A tryptophan, the only one in the target sequence, sits on a helix within the site under study. The target is an XRE family transcriptional regulator from Lacticaseibacillus, possibly a single domain of it, and the binder is an antibody Fv. Every structure and outcome here is a computed view of the interface, not a bench measurement.

Target sequence: MIDAAPKMILLRGLQMDNYDKARKVLQSMALSKIAQETGISIGQIWHYRDRYEGIQKAPPAYVERIASLYRKKRV

Starting binder: VH: EVQLVESGGGLVQPGGSLRLSCAASGYTFSLSAIHWVRQAPGKGLEWVARVEIGDGSTSYNQKFKGRFTLSVDNSKNTAYLQMNSLRAEDTAVYYCARVDIDWWGQGTLVTVSS VL: DIQMTQSPSSLSASVGDRVTITCRSSQSLQDSNGDSLLHWYQQKPGKAPKLLIYTASHLLSGVPSRFSGSGSGTDFTLTISSLQPEDFATYFCSQEYGLPYTFGQGTKVEIK

Computed backbone of the complex, before any changes:
């Protein structure tokens, strides 16, 4: 829900939360590597990518582990 | 929406060269990899190569060693397959796919013929 | 190279039939987490392959539930519980355990 949209948009543009990072990792990194690095089963990792709002229902610790793999490449 | 678009296929004579492009969108290209997979007419699938976008590391099917080279332009979210010393048996549809080989482009046809 | 052997190479079946396709690898595809890095693809003429099943048994979203996968290690099965007219296609298994990645030779499923 966006309320104070101009200010909230600027804050979101400057900062990614762990869910945003986790979603980018799930969309880009090999799922088998995510499973290996996080200790989360591959079936669960696949569910988090494949299902609408799957990552939103994941344990917060899992979200944090997945998000920790995020690497923003410098240009 | 994830999208991969191959281009650069066409007719080329034996011994010739061709560069294929794979333009990617809808995901974080720099964290990922691009695979090339080919399929000769009426034949099965054959993995060609992979480039890890983040560090540029490449892996090739040894069948193609020395003839095919991968490269990346991160500013364009595009991977390239440079194919040299082409032979008739290289005639195939060439697909690019992302890191899990879960999303494929529609392919680009390379025909090597006199 | 890891050899992927599918059987049968082709089959004919009627709508409603149960269809089973097997895939055998020349070595175990099981990773350190216990997951088998074996995938199943469907390919229709003139189209790119479409991923159906990831890591032996994980059905992708949007793939009909009549498709299922089983097996681990070296022996794997794709099952279509009740064949539909849109299911005639060629099916491939693949492994992403070791380089070079390799595919089975394919199984062509034809409707009688």

Binder residues carry H: or L: for the heavy or light chain and are numbered sequentially along each, not by an antibody scheme. Residues without a prefix belong to the target.

At the start, CDR-H1 lies against Ser28 and Tyr70, and CDR-H3 covers Met29, Ala30 and Leu31. H:Asp100 and H:Asp102 form salt bridges with Arg49, while the light chain meets Ile42, Trp46 and Asp50.

Mutant 1 makes one substitution, H:Thr28→Ile. The predicted outcome for binding is essentially no change. This CDR-H1 position hydrogen-bonds to Ser28 through its backbone, so the bond survives the swap. Isoleucine adds packing against Lys24 and Tyr70, without a clear benefit. The parent sequence, meaning the best design so far, stays as it is.

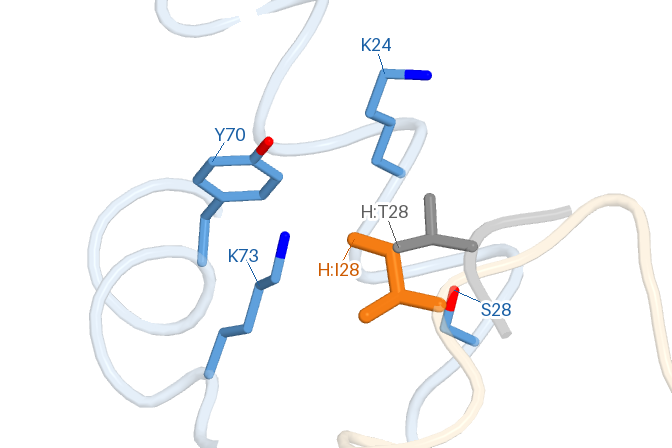
H:Thr28→Ile beside Lys24, Ser28 and Tyr70, with the old side chain gray, the new one orange and target residues blue. In every panel, a dashed line is a polar contact in that particular model; the description keeps to bonds found in a majority of the models.

Mutant 2 is H:Asp100→Leu, and its predicted target engagement is reduced relative to the parent sequence. In CDR-H3, the aspartate rests on Ala30 and Leu31, hydrogen-bonds to the Leu31 backbone and pairs with Arg49. Leucine is similar in size but can make neither polar interaction, which probably explains why no reliable pose emerges. The aspartate stays.

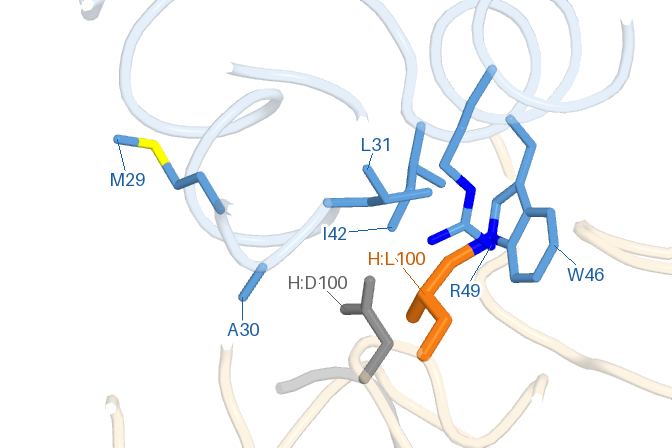
H:Asp100→Leu with Ala30, Leu31, Trp46 and Arg49.

With L:Asp35→Tyr, L:Tyr54→Gln and L:His58→Gln, mutant 3 is expected to bind less avidly. In the parent, L:Asp35 of CDR-L1 contacts Ile42 and bonds to its backbone, framework L:Tyr54 lies against Trp46, and L:His58 of CDR-L2 has no stable partner. The mutant cannot be placed with confidence. Losing the aromatic neighbor of Trp46 is one plausible cause, but the three effects cannot be separated. None of the substitutions is kept.

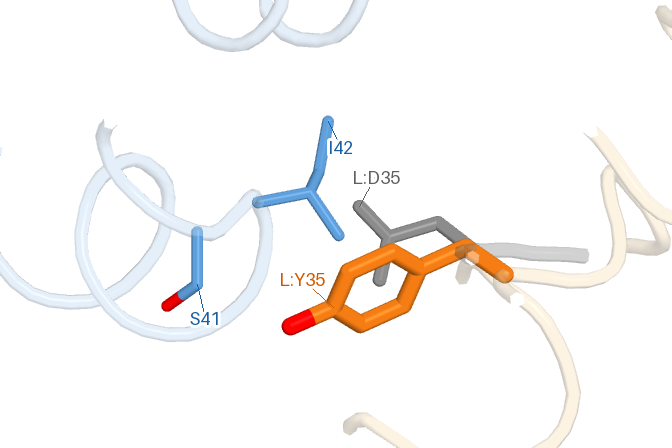
L:Asp35→Tyr near Ser41 and Ile42, with the mutant laid onto the parent's pose.

Mutant 4 makes three substitutions: H:Ser32→Ile, H:Asp102→Asn and L:Thr55→Ser. The predicted outcome for binding is a decline. They remove, respectively, a hydroxyl suited to bonding the Ser28 backbone, a charge paired with Arg49, and a methyl group from a residue that grazes Ile42. The pose becomes uncertain, perhaps through either polar loss, and the set is dropped.

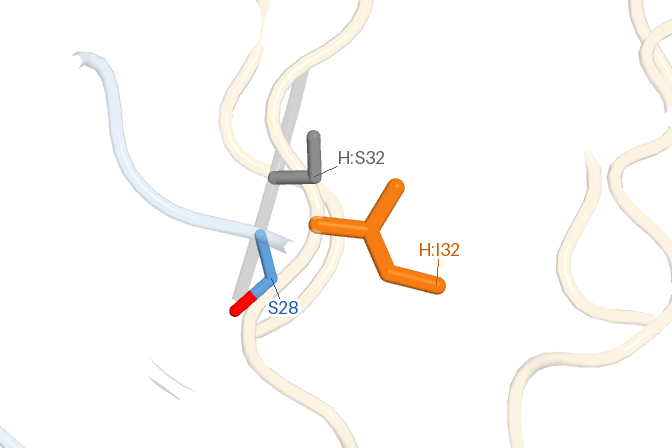
H:Ser32→Ile next to Ser28.

Mutant 5 is L:His58→Arg, and its predicted target engagement is improved relative to the parent sequence. Where histidine has no lasting contact, the longer arginine reaches Gly43, whose lack of a side chain leaves the helix surface open. Elsewhere, H:Asp100 gains packing with Arg49 and the L:Leu59 backbone bonds to Arg51, while L:Asp35 loses its bond to Ile42. The benefit may come from both reach and these adjustments. This mutant becomes the parent sequence.

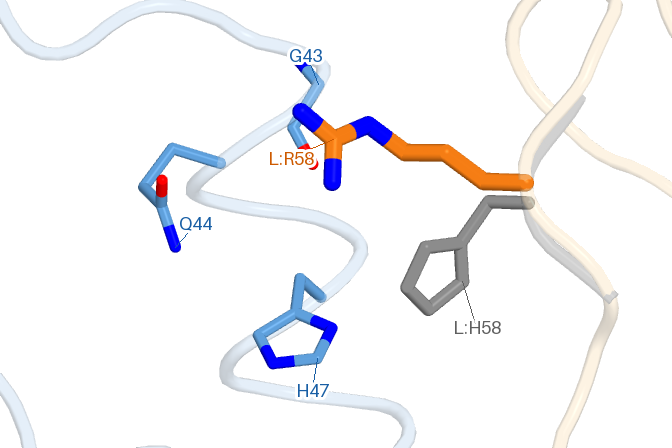
L:His58→Arg near Gly43, Gln44 and His47, with the old binder laid onto the new pose.

With H:Leu31→Phe, H:Asp102→Glu and L:Tyr54→Val, mutant 6 is expected to bind far less avidly. In the parent, H:Leu31 touches Ser28, H:Asp102 meets Trp46 and pairs with Arg49, and L:Tyr54 lies against Trp46 and Asp50. The charges are preserved, but all three side chains change shape, and no dependable pose remains. This mutant alone cannot assign the cause, and it is discarded.

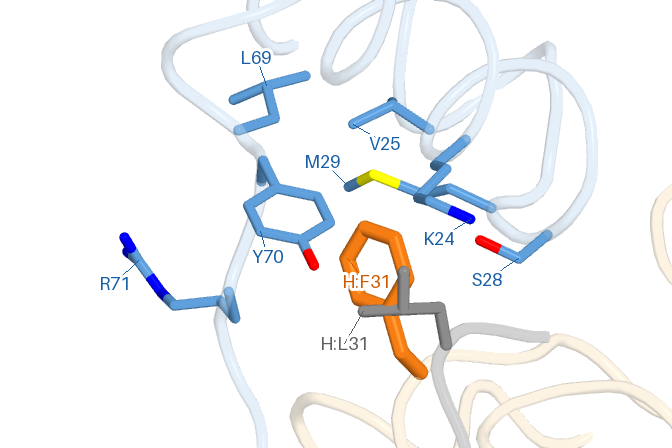
H:Leu31→Phe among Val25, Ser28, Met29, Leu69 and Tyr70.

Mutant 7 makes one substitution in CDR-L2, L:Leu60→Trp. The predicted outcome for binding is a decline. The indole keeps leucine's contact with Asp50 and adds Trp46. Around Arg49, a bond from the H:Val99 backbone appears and packing by H:Asp100 disappears. These contacts do not readily explain the decline. The parent keeps leucine.

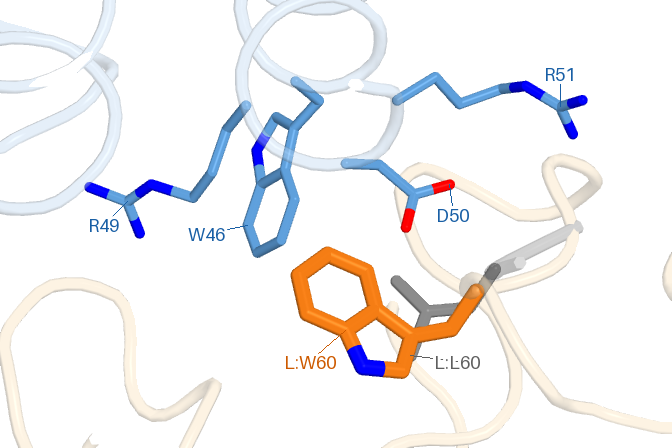
L:Leu60→Trp with Trp46, Arg49, Asp50 and Arg51.

Mutant 8 is H:Leu31→Phe alone, and its predicted target engagement is greatly reduced. Leucine fits against Ser28, whereas phenylalanine yields no trustworthy pose, suggesting too little room for a rigid ring. This substitution could account for mutant 6 by itself, although that does not clear the other two. It is not kept.

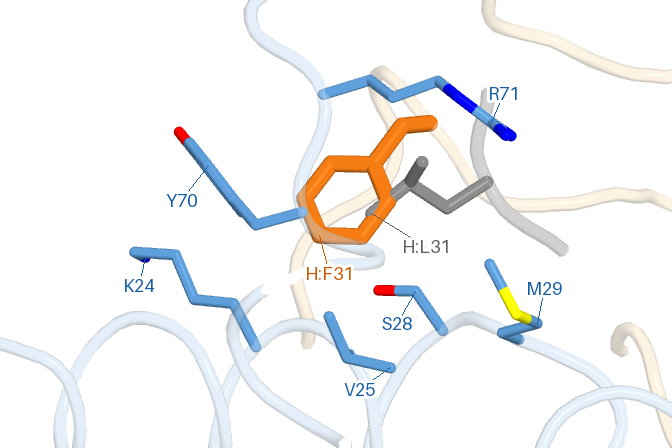
H:Leu31→Phe beside Val25, Ser28, Met29 and Tyr70.

With H:Leu31→Gly, mutant 9 is expected to bind less avidly. Glycine only brushes Ser28 and Met29, and the hydrogen bonds from H:Thr28 to Ser28 and from H:Arg98 to the Gln27 backbone are lost. Removing the side chain probably loosens the loop as well as its packing. Leucine stays, outperforming both a larger and a smaller residue.

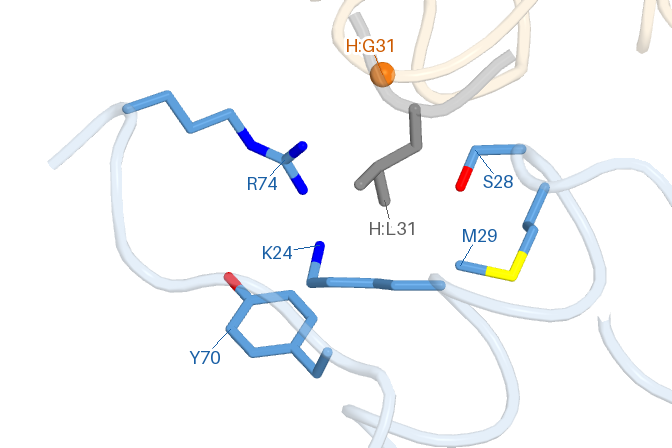
H:Leu31→Gly near Lys24, Ser28, Met29 and Tyr70.

Mutant 10 makes one substitution in CDR-L1, L:Asp31→Met. The predicted outcome for binding is a steep decline. The aspartate scarcely reaches Ile42, yet methionine leaves the complex without a credible pose. Direct contacts do not explain this; the aspartate may support the loop's shape or supply useful charge. It is retained.

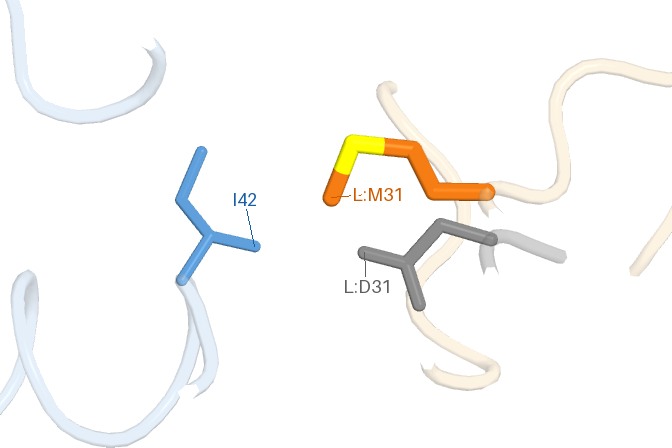
L:Asp31→Met next to Ile42.

Mutant 11 is L:Tyr54→Ile, and its predicted target engagement is reduced relative to the parent sequence. Tyrosine lies against Trp46 and Asp50, while the isoleucine mutant cannot be reliably placed. A flat ring probably suits the target's indole better than a branched chain does, consistent with the mutants carrying glutamine or valine here. Tyrosine stays.

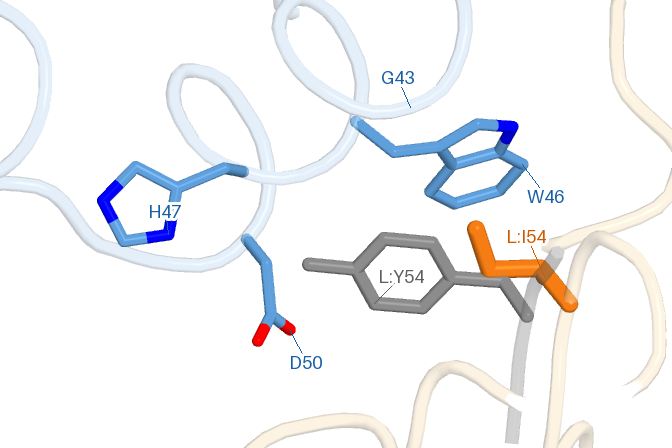
L:Tyr54→Ile with Gly43, Trp46, His47 and Asp50.

With H:Val99→Asn, mutant 12 is expected to bind far more avidly. Asparagine preserves this CDR-H3 position's packing on Met29 and Ala30 and adds a hydrogen bond to the Ser28 backbone. Ser28 ends a helix, where carbonyls often lack partners, so an amide donor plausibly fits well.

The pose also shifts. H:Leu31 gains Val25, Met29 and Tyr70, while H:Ser32 lets go of Ser28 and H:Asp100 leaves Trp46. The gain may reflect this resettling as well as the new bond. This mutant becomes the parent sequence.

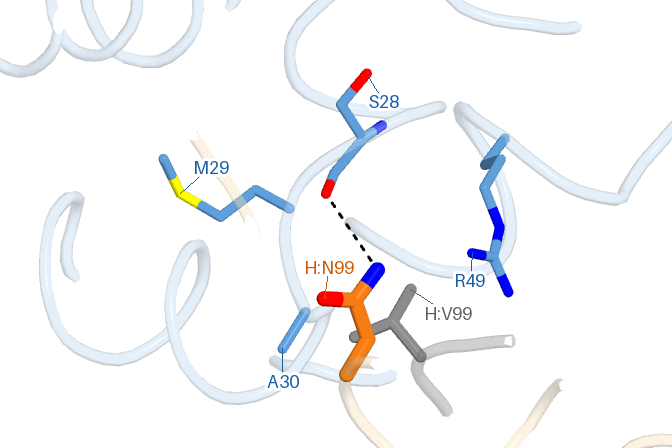
H:Val99→Asn with Ser28, Met29, Ala30 and Arg49.

Mutant 13 makes one substitution in CDR-L2, L:Leu59→Val. The predicted outcome for binding is essentially no change. Both side chains only skim Trp46, so shortening this one apparently matters little. The parent is unchanged.

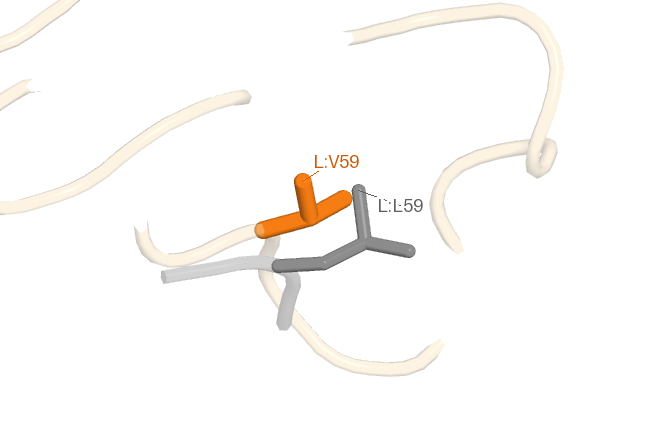
L:Leu59→Val, with no target residue near enough to draw.

Mutant 14 combines H:Thr28→Ile, H:Ile101→Leu and L:Leu60→Trp, and its predicted target engagement is improved relative to the parent sequence. H:Ile28 again adds Lys24 and Tyr70 while keeping its backbone bond. Neither H:Ile101 nor H:Leu101 holds a contact with the target. L:Leu60 has no stable partner in this parent, but tryptophan reaches Leu31, Trp46 and Arg49. Elsewhere, L:Thr55 gains Ile42, H:Asp100 loses packing with Leu31, and the salt bridge from H:Asp102 to Arg49 opens.

Tested alone on earlier parents, H:Ile28 is neutral and L:Trp60 is unfavorable. The shifted pose may give the indole a better seat, but no mutant isolates the source of the gain. All three enter the parent sequence.

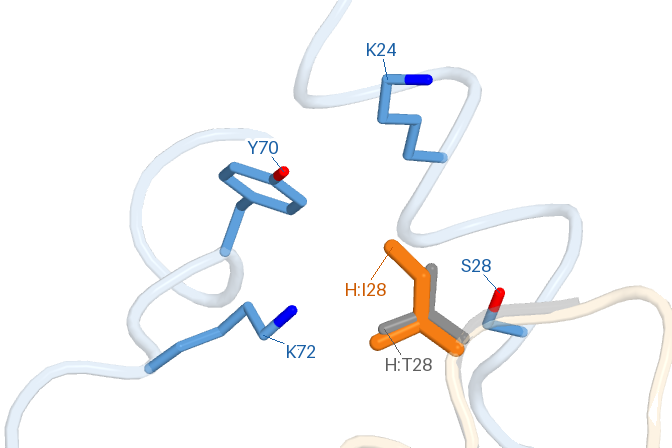
H:Thr28→Ile beside Lys24, Ser28, Tyr70 and Lys72.

With H:Asn99→Tyr, mutant 15 is expected to bind far less avidly. The compact amide that bonds to Ser28 and rests on Met29 and Ala30 gives way to a bulky ring, and no convincing pose results. Tyrosine is probably too large to lie so close to the target backbone. Asparagine stays.

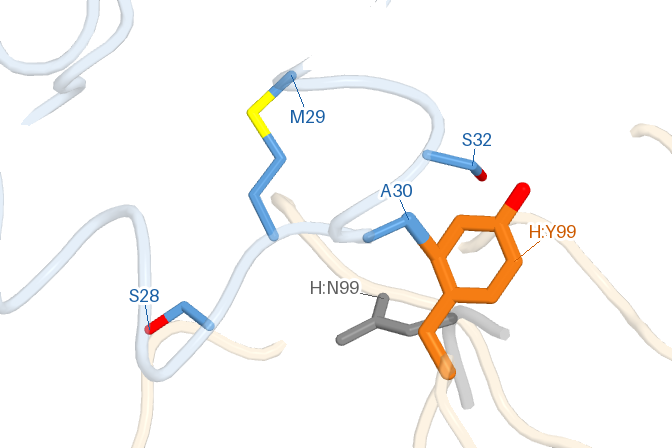
H:Asn99→Tyr with Ser28, Met29, Ala30 and Ser32.

Mutant 16 makes one substitution in CDR-H2, H:Glu52→Ile. The predicted outcome for binding is a steep decline. Glutamate makes only glancing contact with Lys33, isoleucine has no steady partner, and H:Asp102 regains its salt bridge to Arg49. Lost attraction to the lysine may contribute, but the contacts do not explain so large an effect. Glutamate is retained.

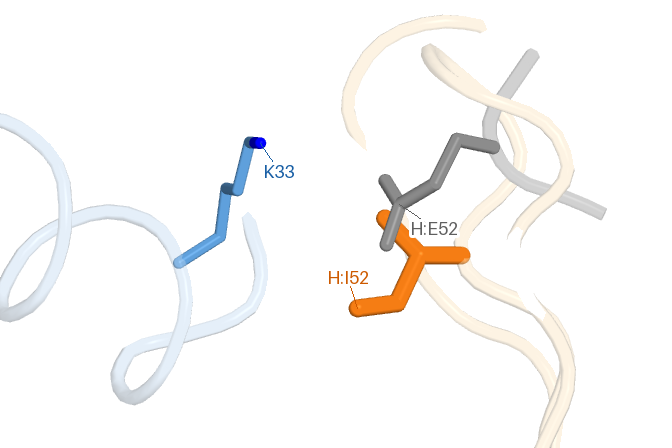
H:Glu52→Ile next to Lys33.

Mutant 17 is L:Arg58→Lys, and its predicted target engagement is comparable to that of the parent sequence. Arginine now touches Gly43 and Trp46, while lysine keeps only Trp46. A long, positive side chain beside the indole seems sufficient, even without Gly43. The parent keeps arginine.

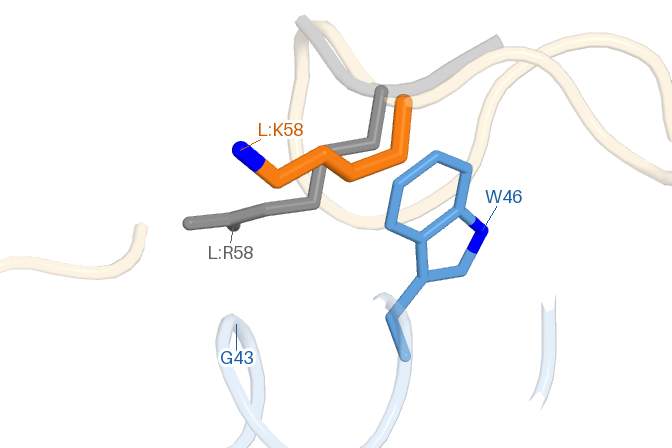
L:Arg58→Lys beside Gly43 and Trp46.

With H:Asn99→Leu, L:Arg58→His and L:Trp60→Leu, mutant 18 is expected to bind far less avidly. H:Leu99 covers Ser28, Met29 and Ala30 but lacks the hydrogen bond. L:His58 keeps Trp46 without Gly43, and L:Leu60 trades the indole's broad contact for a faint touch on Trp46. H:Ile28 gains packing with Ser28, H:Asp100 regains it with Leu31, and the H:Asp102 salt bridge returns, evidently without compensating. Each substitution's share is unknown, and none is kept.

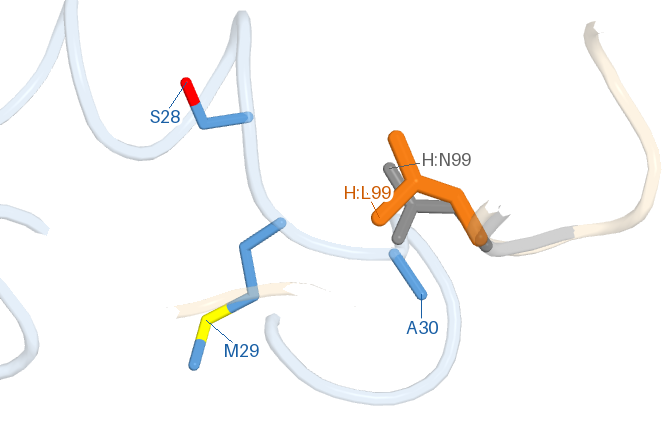
H:Asn99→Leu with Ser28, Met29 and Ala30.

The best design overall is mutant 14, carrying H:Thr28→Ile, H:Val99→Asn, H:Ile101→Leu, L:His58→Arg and L:Leu60→Trp. It is predicted to bind far better than the starting design, and its interface is modelled with confidence.

Final binder: VH: EVQLVESGGGLVQPGGSLRLSCAASGYIFSLSAIHWVRQAPGKGLEWVARVEIGDGSTSYNQKFKGRFTLSVDNSKNTAYLQMNSLRAEDTAVYYCARNDLDWWGQGTLVTVSS VL: DIQMTQSPSSLSASVGDRVTITCRSSQSLQDSNGDSLLHWYQQKPGKAPKLLIYTASRLWSGVPSRFSGSGSGTDFTLTISSLQPEDFATYFCSQEYGLPYTFGQGTKVEIK

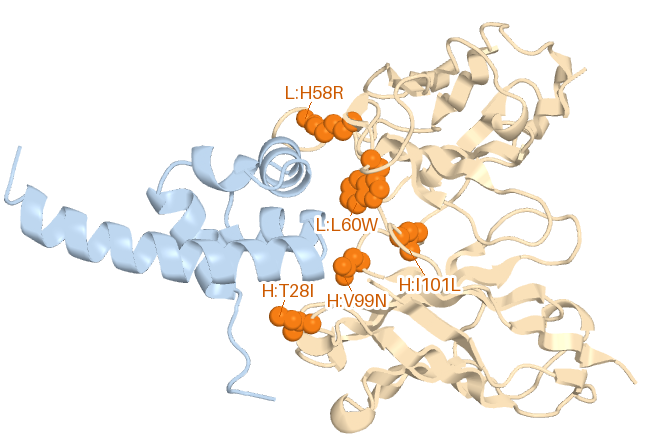
The whole final complex, with the target pale blue, the binder pale orange and side chains that differ from the start as orange spheres.

The predictions favor a binder that meets the target backbone from Gln27 to Ser32 with polar CDR-H3 residues. H:Asn99, which bonds to Ser28, gives the clearest single gain. H:Asp100 bonds to Leu31 and Ser32, and H:Arg98 to Gln27. Beside them, the medium-sized aliphatic H:Leu31 suits Val25, Ser28 and Met29.

Around Trp46, they favor the aromatic L:Tyr54 and a long cation, either L:Arg58 or L:Lys58. L:Trp60 and H:Ile28 extend the packing, but their benefit appears only together with H:Leu101 in a parent carrying H:Asn99. The acidic H:Glu52 and L:Asp31 are worth keeping despite their sparse contacts, whereas the H:Asp102 salt bridge to Arg49 appears dispensable.

The predictions argue against phenylalanine or glycine in place of H:Leu31, a bulky ring in place of H:Asn99, a branched aliphatic residue in place of L:Tyr54, and hydrophobic replacements for H:Asp100, H:Glu52 or L:Asp31.